Mutating a nanobody against a bacterial polymerase beta nucleotidyltransferase domain-containing protein

Target sequence: MNIDNLTRDSIKQEIVKCLSGEGEIRKIVIFGSFIKSCDPHDIDIAVFEDSADSYLTLALKYRQKMRLLSRRIPVDVFPLRTGVHEASFLVEVEKGEVIYEK

Starting nanobody, numbered sequentially: EVQLLESGGGEVQPGGSLRLSCAASGFTIIAYMESWYRQAPGKQREWVSTIFDTGKTFYAESVKGRFTISRDNAKNTLYLQMSSLRAEDTAVYYCAKIGYTLEDFGNRRTVKEYWGQGTLVTVKP

Predicted complex (target, then binder):
């Protein structure tokens, strides 16, 4: 399924609307097939955060906030603590598009 | 102290296959991100592949289509299936897990990074 640029922009805006109210979120990056492909199977988003909350708490919160979008296209949310030590994985995220940053 | 142990390294001819394994000794790590890295002599360590707790996988471009990362939940073991091996794949391979132990779960919010000691893979010229 080809997704045109207007639909892509609408999806990006919806993600930011759903997540940017969370005070701990510093940056959101879309990466993977949504950026690389005309026919993406899912949306991969890295959510860079500086929360004191556990990974599980954050993953459940962000996934819940993405529920409505996930009904239309699968959304994979990856909370990443700022200062992530796996710098080489960040290369794949760095190829992505920053859609929010404060 | 929690340690990861890699195994499955060795010598192989070009075009051959190996399967690397990684497990924690004496502990269960609840990991949300598990990775393989490698370091060739005289080079910086480079990322190879990552698997997330959701099952989603990612690969470095140099290994796509040849390497497969996987996990056996029953054995709490991370794997790297390597095929079509080339001389440039010769390196010490390290596993890493980002997560926490069961002792940390209830009252702990600390994410920890666990590394192994490495296993050598040699692909003959």
């Amino acid at each position: 399924m080809n997704i045109d640029n207007l639909t892509r922009d609408s999806i990006k805006q919806e993600i930011v609307k759903c997540l940017s109210g969370e005070g701990e979120i510093r940056k959101i990056v879309i990466f993977g097939s949504f950026i690389k492909s005309c026919d993406p199977h899912d949306i991969d988003i890295a959510v860079f955060e500086d929360s004191a909350d556990s990974y599980l708490t954050l993953a459940l919160k962000y996934r819940q906030k993405m529920r409505l979008l996930s009904r239309r296209i699968p959304v994979d949310v990856f909370p990443l603590r700022t200062g992530v030590h796996e710098a080489s994985f960040l290369v794949e995220v760095e190829k992505g598009e920053v859609i929010y940053e404060k | 102290e929690v340690q990861l142990l890699e195994s499955g390294g060795g010598e192989v001819q070009p075009g051959g296959s190996l399967r690397l394994s990684c497990a924690a000794s004496g502990f269960t790590i609840i990991a949300y991100m598990e990775s393989w890295y490698r370091q060739a002599p005289g080079k910086q360590r480079e990322w190879v592949s990552t698997i997330f707790d959701t099952g989603k996988t990612f690969y470095a471009e140099s290994v796509k289509g040849r390497f497969t990362i996987s996990r056996d939940n029953a054995k709490n073991t991370l794997y790297l299936q390597m095929s079509s091996l080339r001389a440039e794949d010769t390196a010490v391979y390290y596993c890493a897990k980002i997560g926490y132990t069961l002792e940390d779960f209830g009252n702990r919010r600390t994410v920890k990074e666990y590394w192994g000691q490495g296993t050598l893979v040699t692909v003959k010229p």

All structures and binding effects described here are computed, not measured.

1. The first candidate combines Y32M and S35R in CDR1 with K56Y in CDR2. Y32 rests on target Y55, S35 has no stable partner, and K56 forms salt bridges with target D42, D44 and D76 while touching F78. The predicted effect is negative, and no reliable binding orientation emerges. Removing the positive charge from that acidic cluster is a likely cause, though the other mutations may contribute.

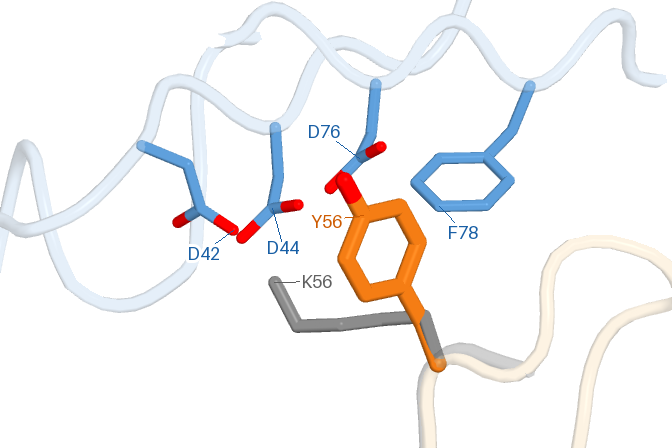
K56Y beside target D42, D44, D76 and F78, with the old side chain gray, the new one orange and target residues blue. In every panel, a dashed line is a polar contact in that particular model; the text goes by what most predictions agree on, which may be fewer bonds.

2. K56N, F58D and F105V replace the same lysine, a CDR2 ring lying against target F31, F89 and E92, and a CDR3 residue with no lasting contact. This is a poorer predicted binder than the start, and its placement is uncertain. Losing a cation and adding a carboxylate probably suits this acidic, aromatic surface badly.

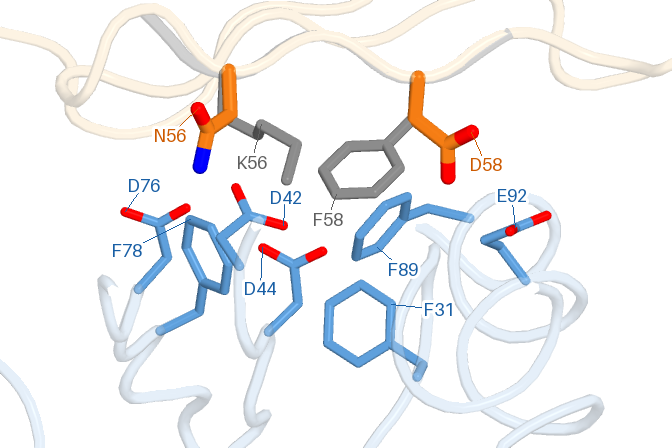
K56N and F58D near target F31, D42, D44, D76, F89 and E92.

3. T54N changes a CDR2 residue that grazes target R63 and F78, while R109Y changes a CDR3 residue against target A52 and D53. The pair is predicted to diminish binding. The modelled complex is too uncertain to show why.

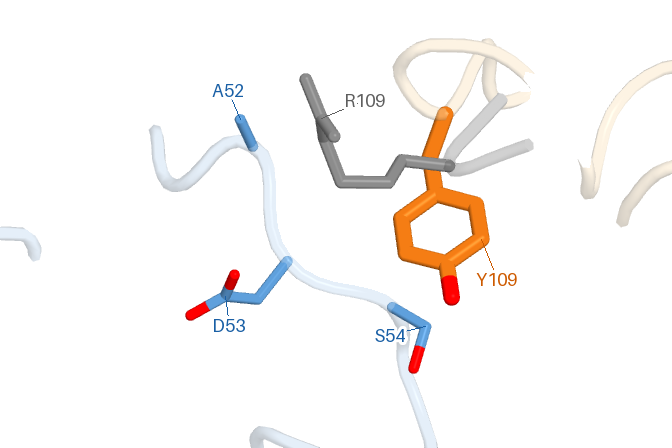
R109Y beside target A52, D53 and S54.

4. Y32P replaces the ring on target Y55, and E113I replaces a CDR3 glutamate that touches target H85 near the like-charged E86. Together they are predicted to be harmful, so the start remains the baseline. No dependable contacts are available to explain the loss.

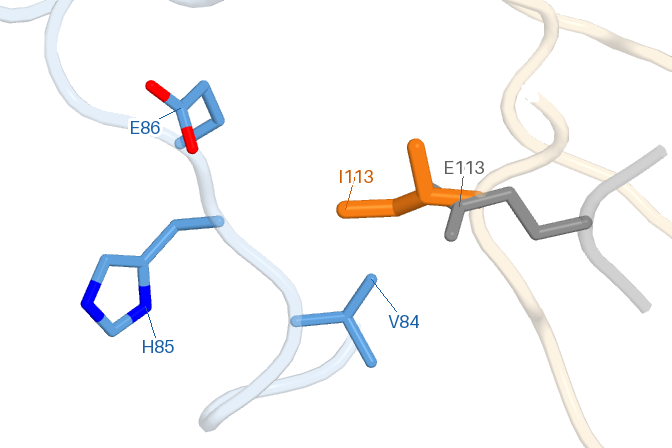
E113I beside target V84, H85 and E86.

5. R109Y and E113I now accompany D53I in CDR2, where the binder's aspartate touches and hydrogen-bonds to target Y55. The combination is predicted to boost binding, and all three mutations enter the baseline. I53 still meets target Y55, Y109 lies on target A52 and D53, and I113 reaches target V84 and F89. Binder W47 also gains target L90, and binder F52 gains target Y55 and L80. Swapping two acids for hydrophobic side chains plausibly improves packing and eases repulsion. R109Y and E113I each appeared in a poorer candidate, so context seems to matter.

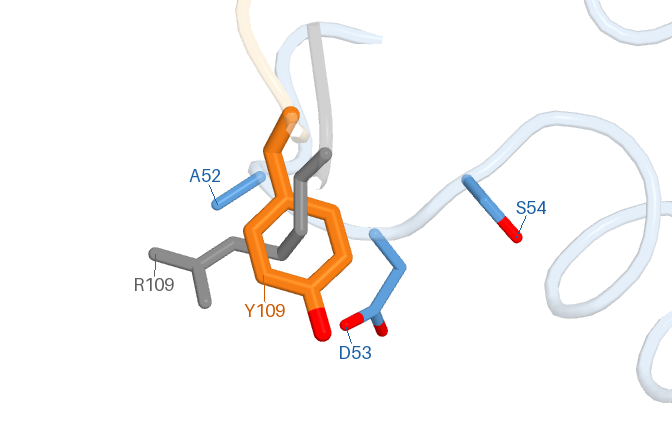
R109Y with target A52, D53 and S54.

6. Y32A and Y109V shrink two tyrosines. In this baseline, Y32 touches target Y55 and hydrogen-bonds to target H85 and the R81 backbone, while Y109 covers target A52 and D53. The predicted effect is strongly negative. The nanobody has no clear placement, perhaps because two broad contact surfaces disappear at once.

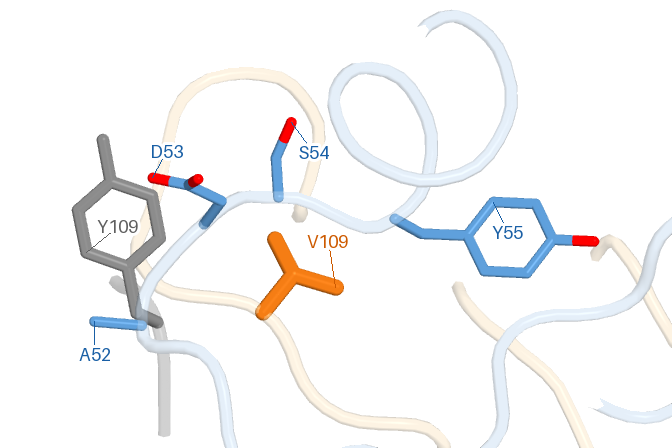
Y109V near target A52, D53, S54 and Y55.

7. Within CDR3, I98L alters a contact with target V84, H85 and F89, and V111Q alters one with target R81 and V84. The result is a poorer predicted binder. L98 loses H85, Q111 loses R81, and the contacts recently gained by binder W47 and F52 vanish. Different branching or a longer, polar side chain may fit less snugly around target V84.

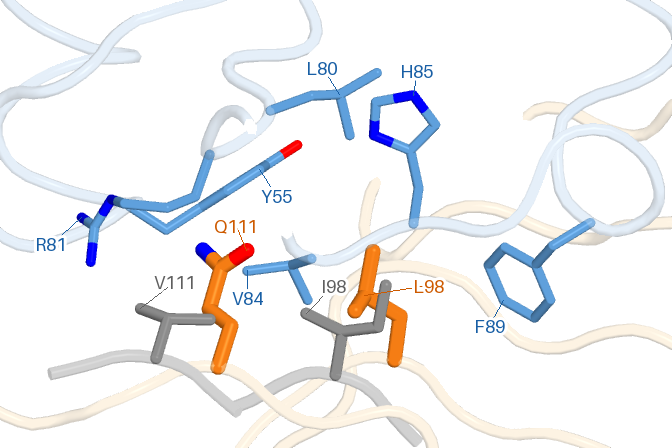
I98L and V111Q among target R81, V84, H85 and F89.

8. F52T, I53W and Y109S come together. Binder F52 sits against target Y55, F78, L80 and L90, I53 against target Y55, and Y109 against target A52 and D53. This set is predicted to be very harmful, and it yields no convincing complex. Small polar residues probably cannot stand in for the two rings, and tryptophan may crowd its site.

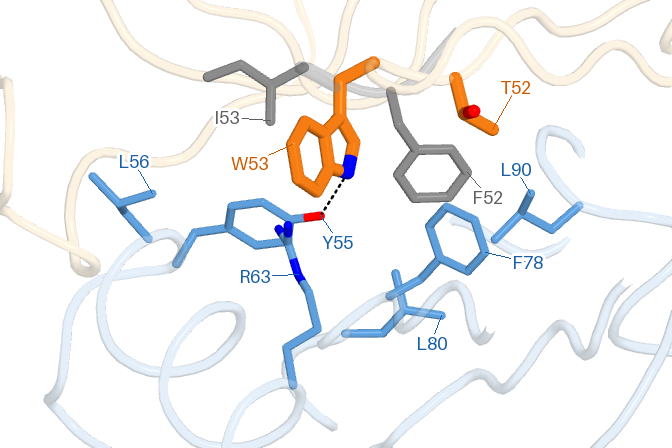
F52T and I53W among target Y55, L56, F78, L80 and L90.

9. T54N is paired with E103D in CDR3, and neither old residue holds a steady target contact in the baseline. The predicted effect is positive, and both are kept. N54 only brushes target D76 and F78, and D103 still has no partner. Elsewhere, binder Y100 gains target S54 and Y55 and I113 gains target E86, while W47 and F52 lose target L90 and L80, respectively. The interface may shift subtly, but direct contacts do not explain the gain.

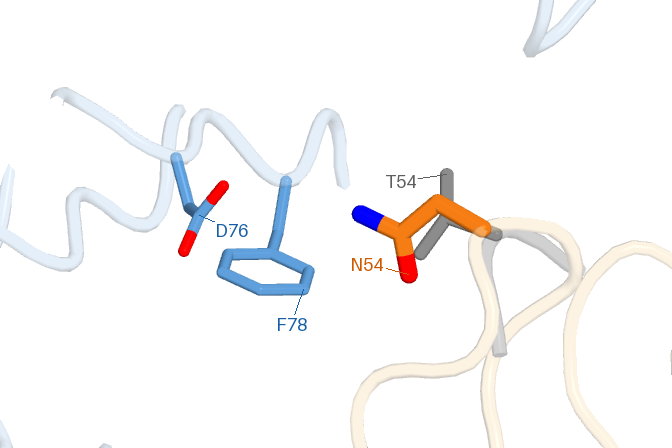
T54N beside target D76 and F78.

10. T110N and I113Y change CDR3 residues that skim target R81 and rest on target E86, respectively. They are predicted to diminish binding. Y113 meets target V84 and H85, but N110 has no stable contact and binder Y100 loses target S54. The bulkier ring may displace the loop.

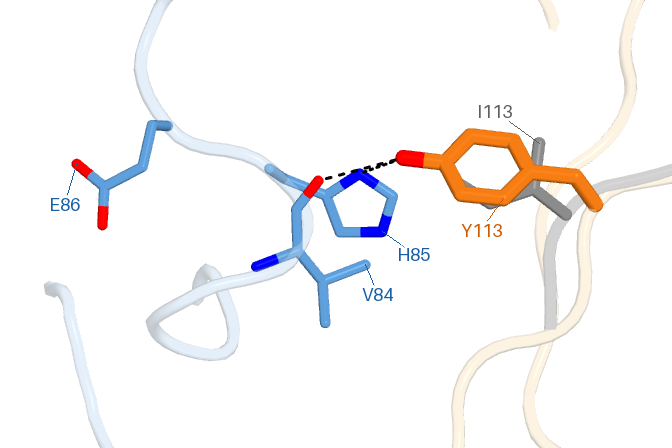
I113Y beside target V84, H85 and E86.

11. Next are I53R and Y109L. I53 contacts target Y55 and L56, while Y109 lies over target D53 and S54 and makes backbone hydrogen bonds with target A52 and R81. This is a much poorer predicted binder, without a trustworthy bound arrangement. A charge may be unwelcome beside target L56, and leucine may support the loop less well than a flat ring.

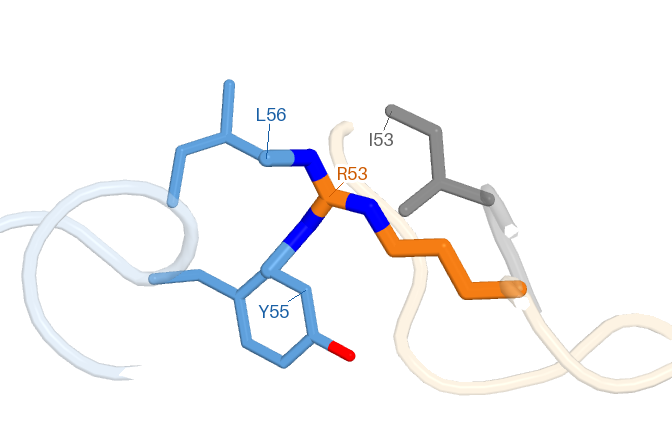
I53R beside target Y55 and L56.

12. Y109R restores arginine at that same hydrogen-bonded site, and I113D replaces the isoleucine on target E86. The pair is predicted to diminish binding sharply. The new contacts are unresolved, but repulsion is plausible at both positions: arginine near target R81, and aspartate near target E86.

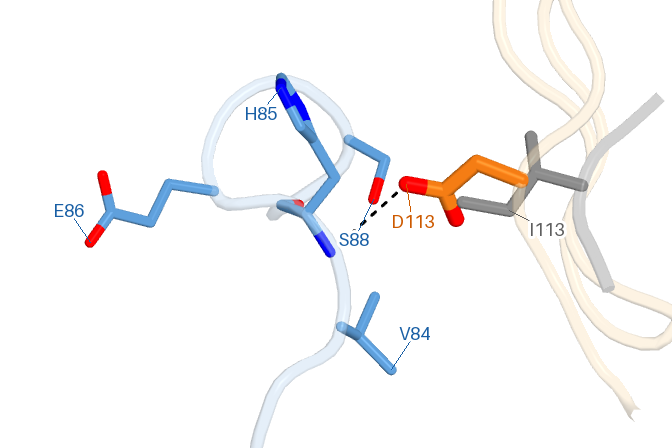
I113D near target V84, H85, E86 and S88.

13. Y32P returns alongside V111A, changing the residues that touch target Y55 and target R81 and V84, respectively. The predicted effect is strongly positive, and both join the baseline. The smaller residues keep those partners. Binder M33 gains target H85 and W47 gains a backbone hydrogen bond to target S88, although I113 eases off target E86. Less bulk may let the surfaces settle together. Y32P was also in the poorer candidate 4, so proline cannot be credited alone.

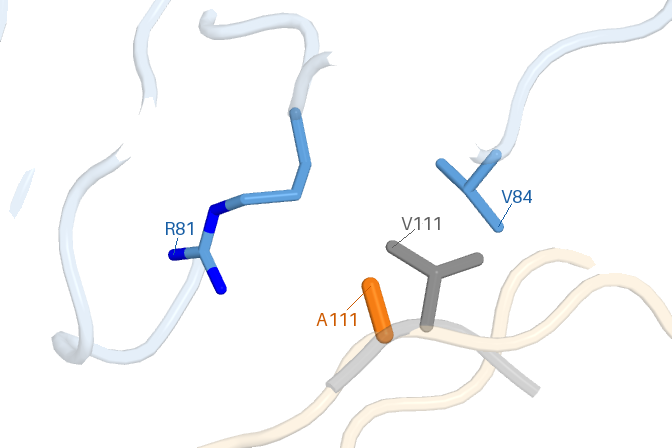
V111A beside target R81 and V84.

14. This candidate carries I53L, F58Y and A111Y. I53 touches target L56, F58 sits among target F31, D44 and F78, and A111 meets target R81 and V84. It is a far poorer predicted binder. L53 and Y111 keep their partners, while Y58 hydrogen-bonds to target D44 and trades F78 for E92. Binder W47 loses its bond to target S88, Y37 loses target E86, and Y100 loses target Y55. Added bulk may unseat the wider interface, outweighing the new hydrogen bond.

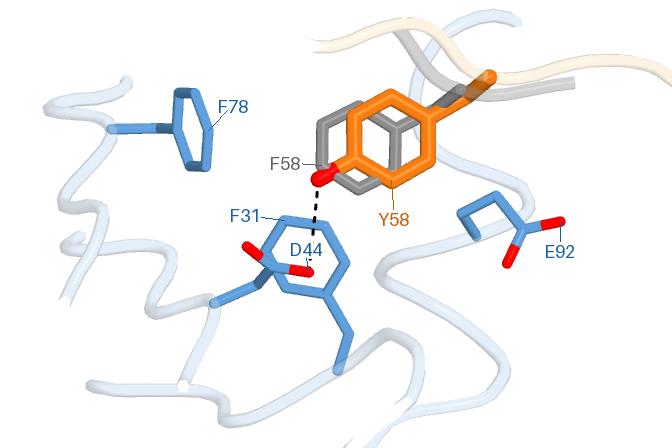
F58Y among target F31, D44, F78 and E92.

15. K112F and I113Y put rings at CDR3 positions that only lightly touch target V84 and, for I113, target E86. They are predicted to be very harmful. F112 finds no steady partner, whereas Y113 contacts target V84, H85 and E86 and hydrogen-bonds to the E86 backbone. However, binder Y37 loses target F89, and W47 loses target E92 and its S88 bond. The local gain seems to come at the framework's expense.

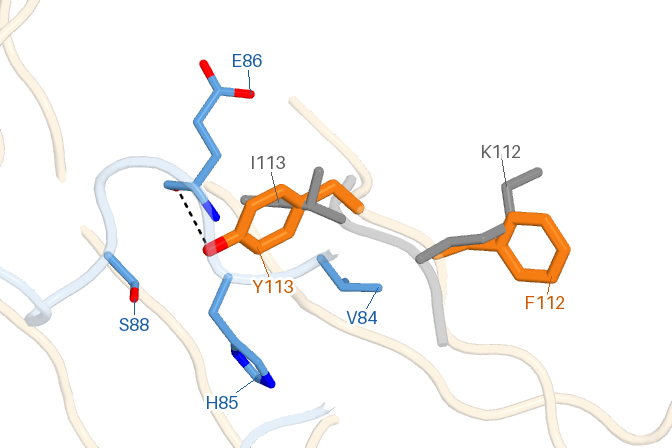
K112F and I113Y near target V84, H85, E86 and S88.

16. D103G changes a residue with no stable contact, and Y109R replaces the tyrosine engaging target A52, D53, S54 and R81. The predicted effect is strongly negative. R109 now lies against the like-charged target R81 without the backbone hydrogen bonds. Binder M33 loses target H85, Y37 loses target E86, and W47 again loses its S88 bond. Repulsion is a likely contributor, though glycine may also loosen CDR3.

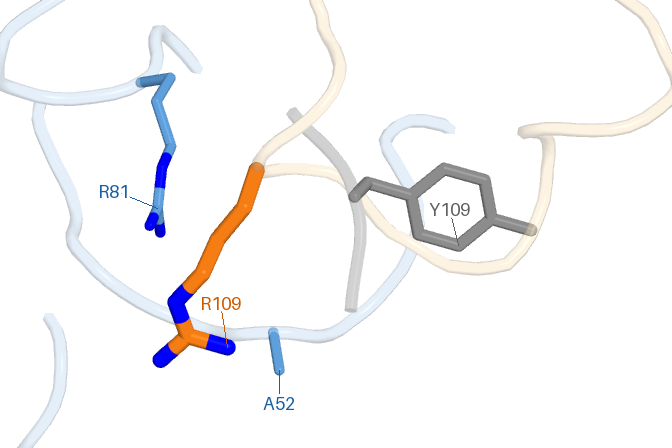
Y109R beside target A52 and R81.

The best design is candidate 13, a far better predicted binder than the start. It carries Y32P, D53I, T54N, E103D, R109Y, V111A and E113I.

Final sequence: EVQLLESGGGEVQPGGSLRLSCAASGFTIIAPMESWYRQAPGKQREWVSTIFINGKTFYAESVKGRFTISRDNAKNTLYLQMSSLRAEDTAVYYCAKIGYTLDDFGNRYTAKIYWGQGTLVTVKP

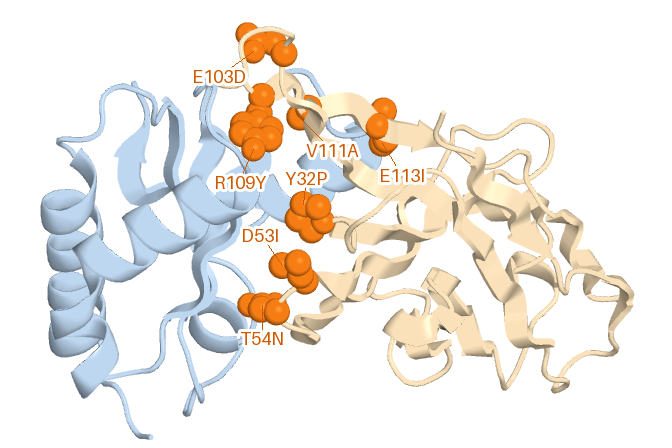
The final complex, with the target pale blue, the binder pale orange and side chains that differ from the start as orange spheres.

Every candidate combines mutations, so preferences at single positions are inferences. In CDR2, the predictions favor positive K56 facing target D42, D44 and D76, aromatic F52 and F58 around target F78, and hydrophobic I53 by target L56. In CDR3, they favor Y109 along target A52 to S54, Y100 on target Y55, a small residue at 111 against target R81 and V84, and isoleucine at 98 and 113. Proline at 32 fits when paired with A111. Binder M33 and framework Y37 and W47 hold the target stretch from H85 to E92.

The predictions disfavor candidates that remove K56, replace Y109, or place like charges near target R81 or E86. They also disfavor aromatic bulk at binder positions 111 to 113, where it comes with lost contacts elsewhere in the interface.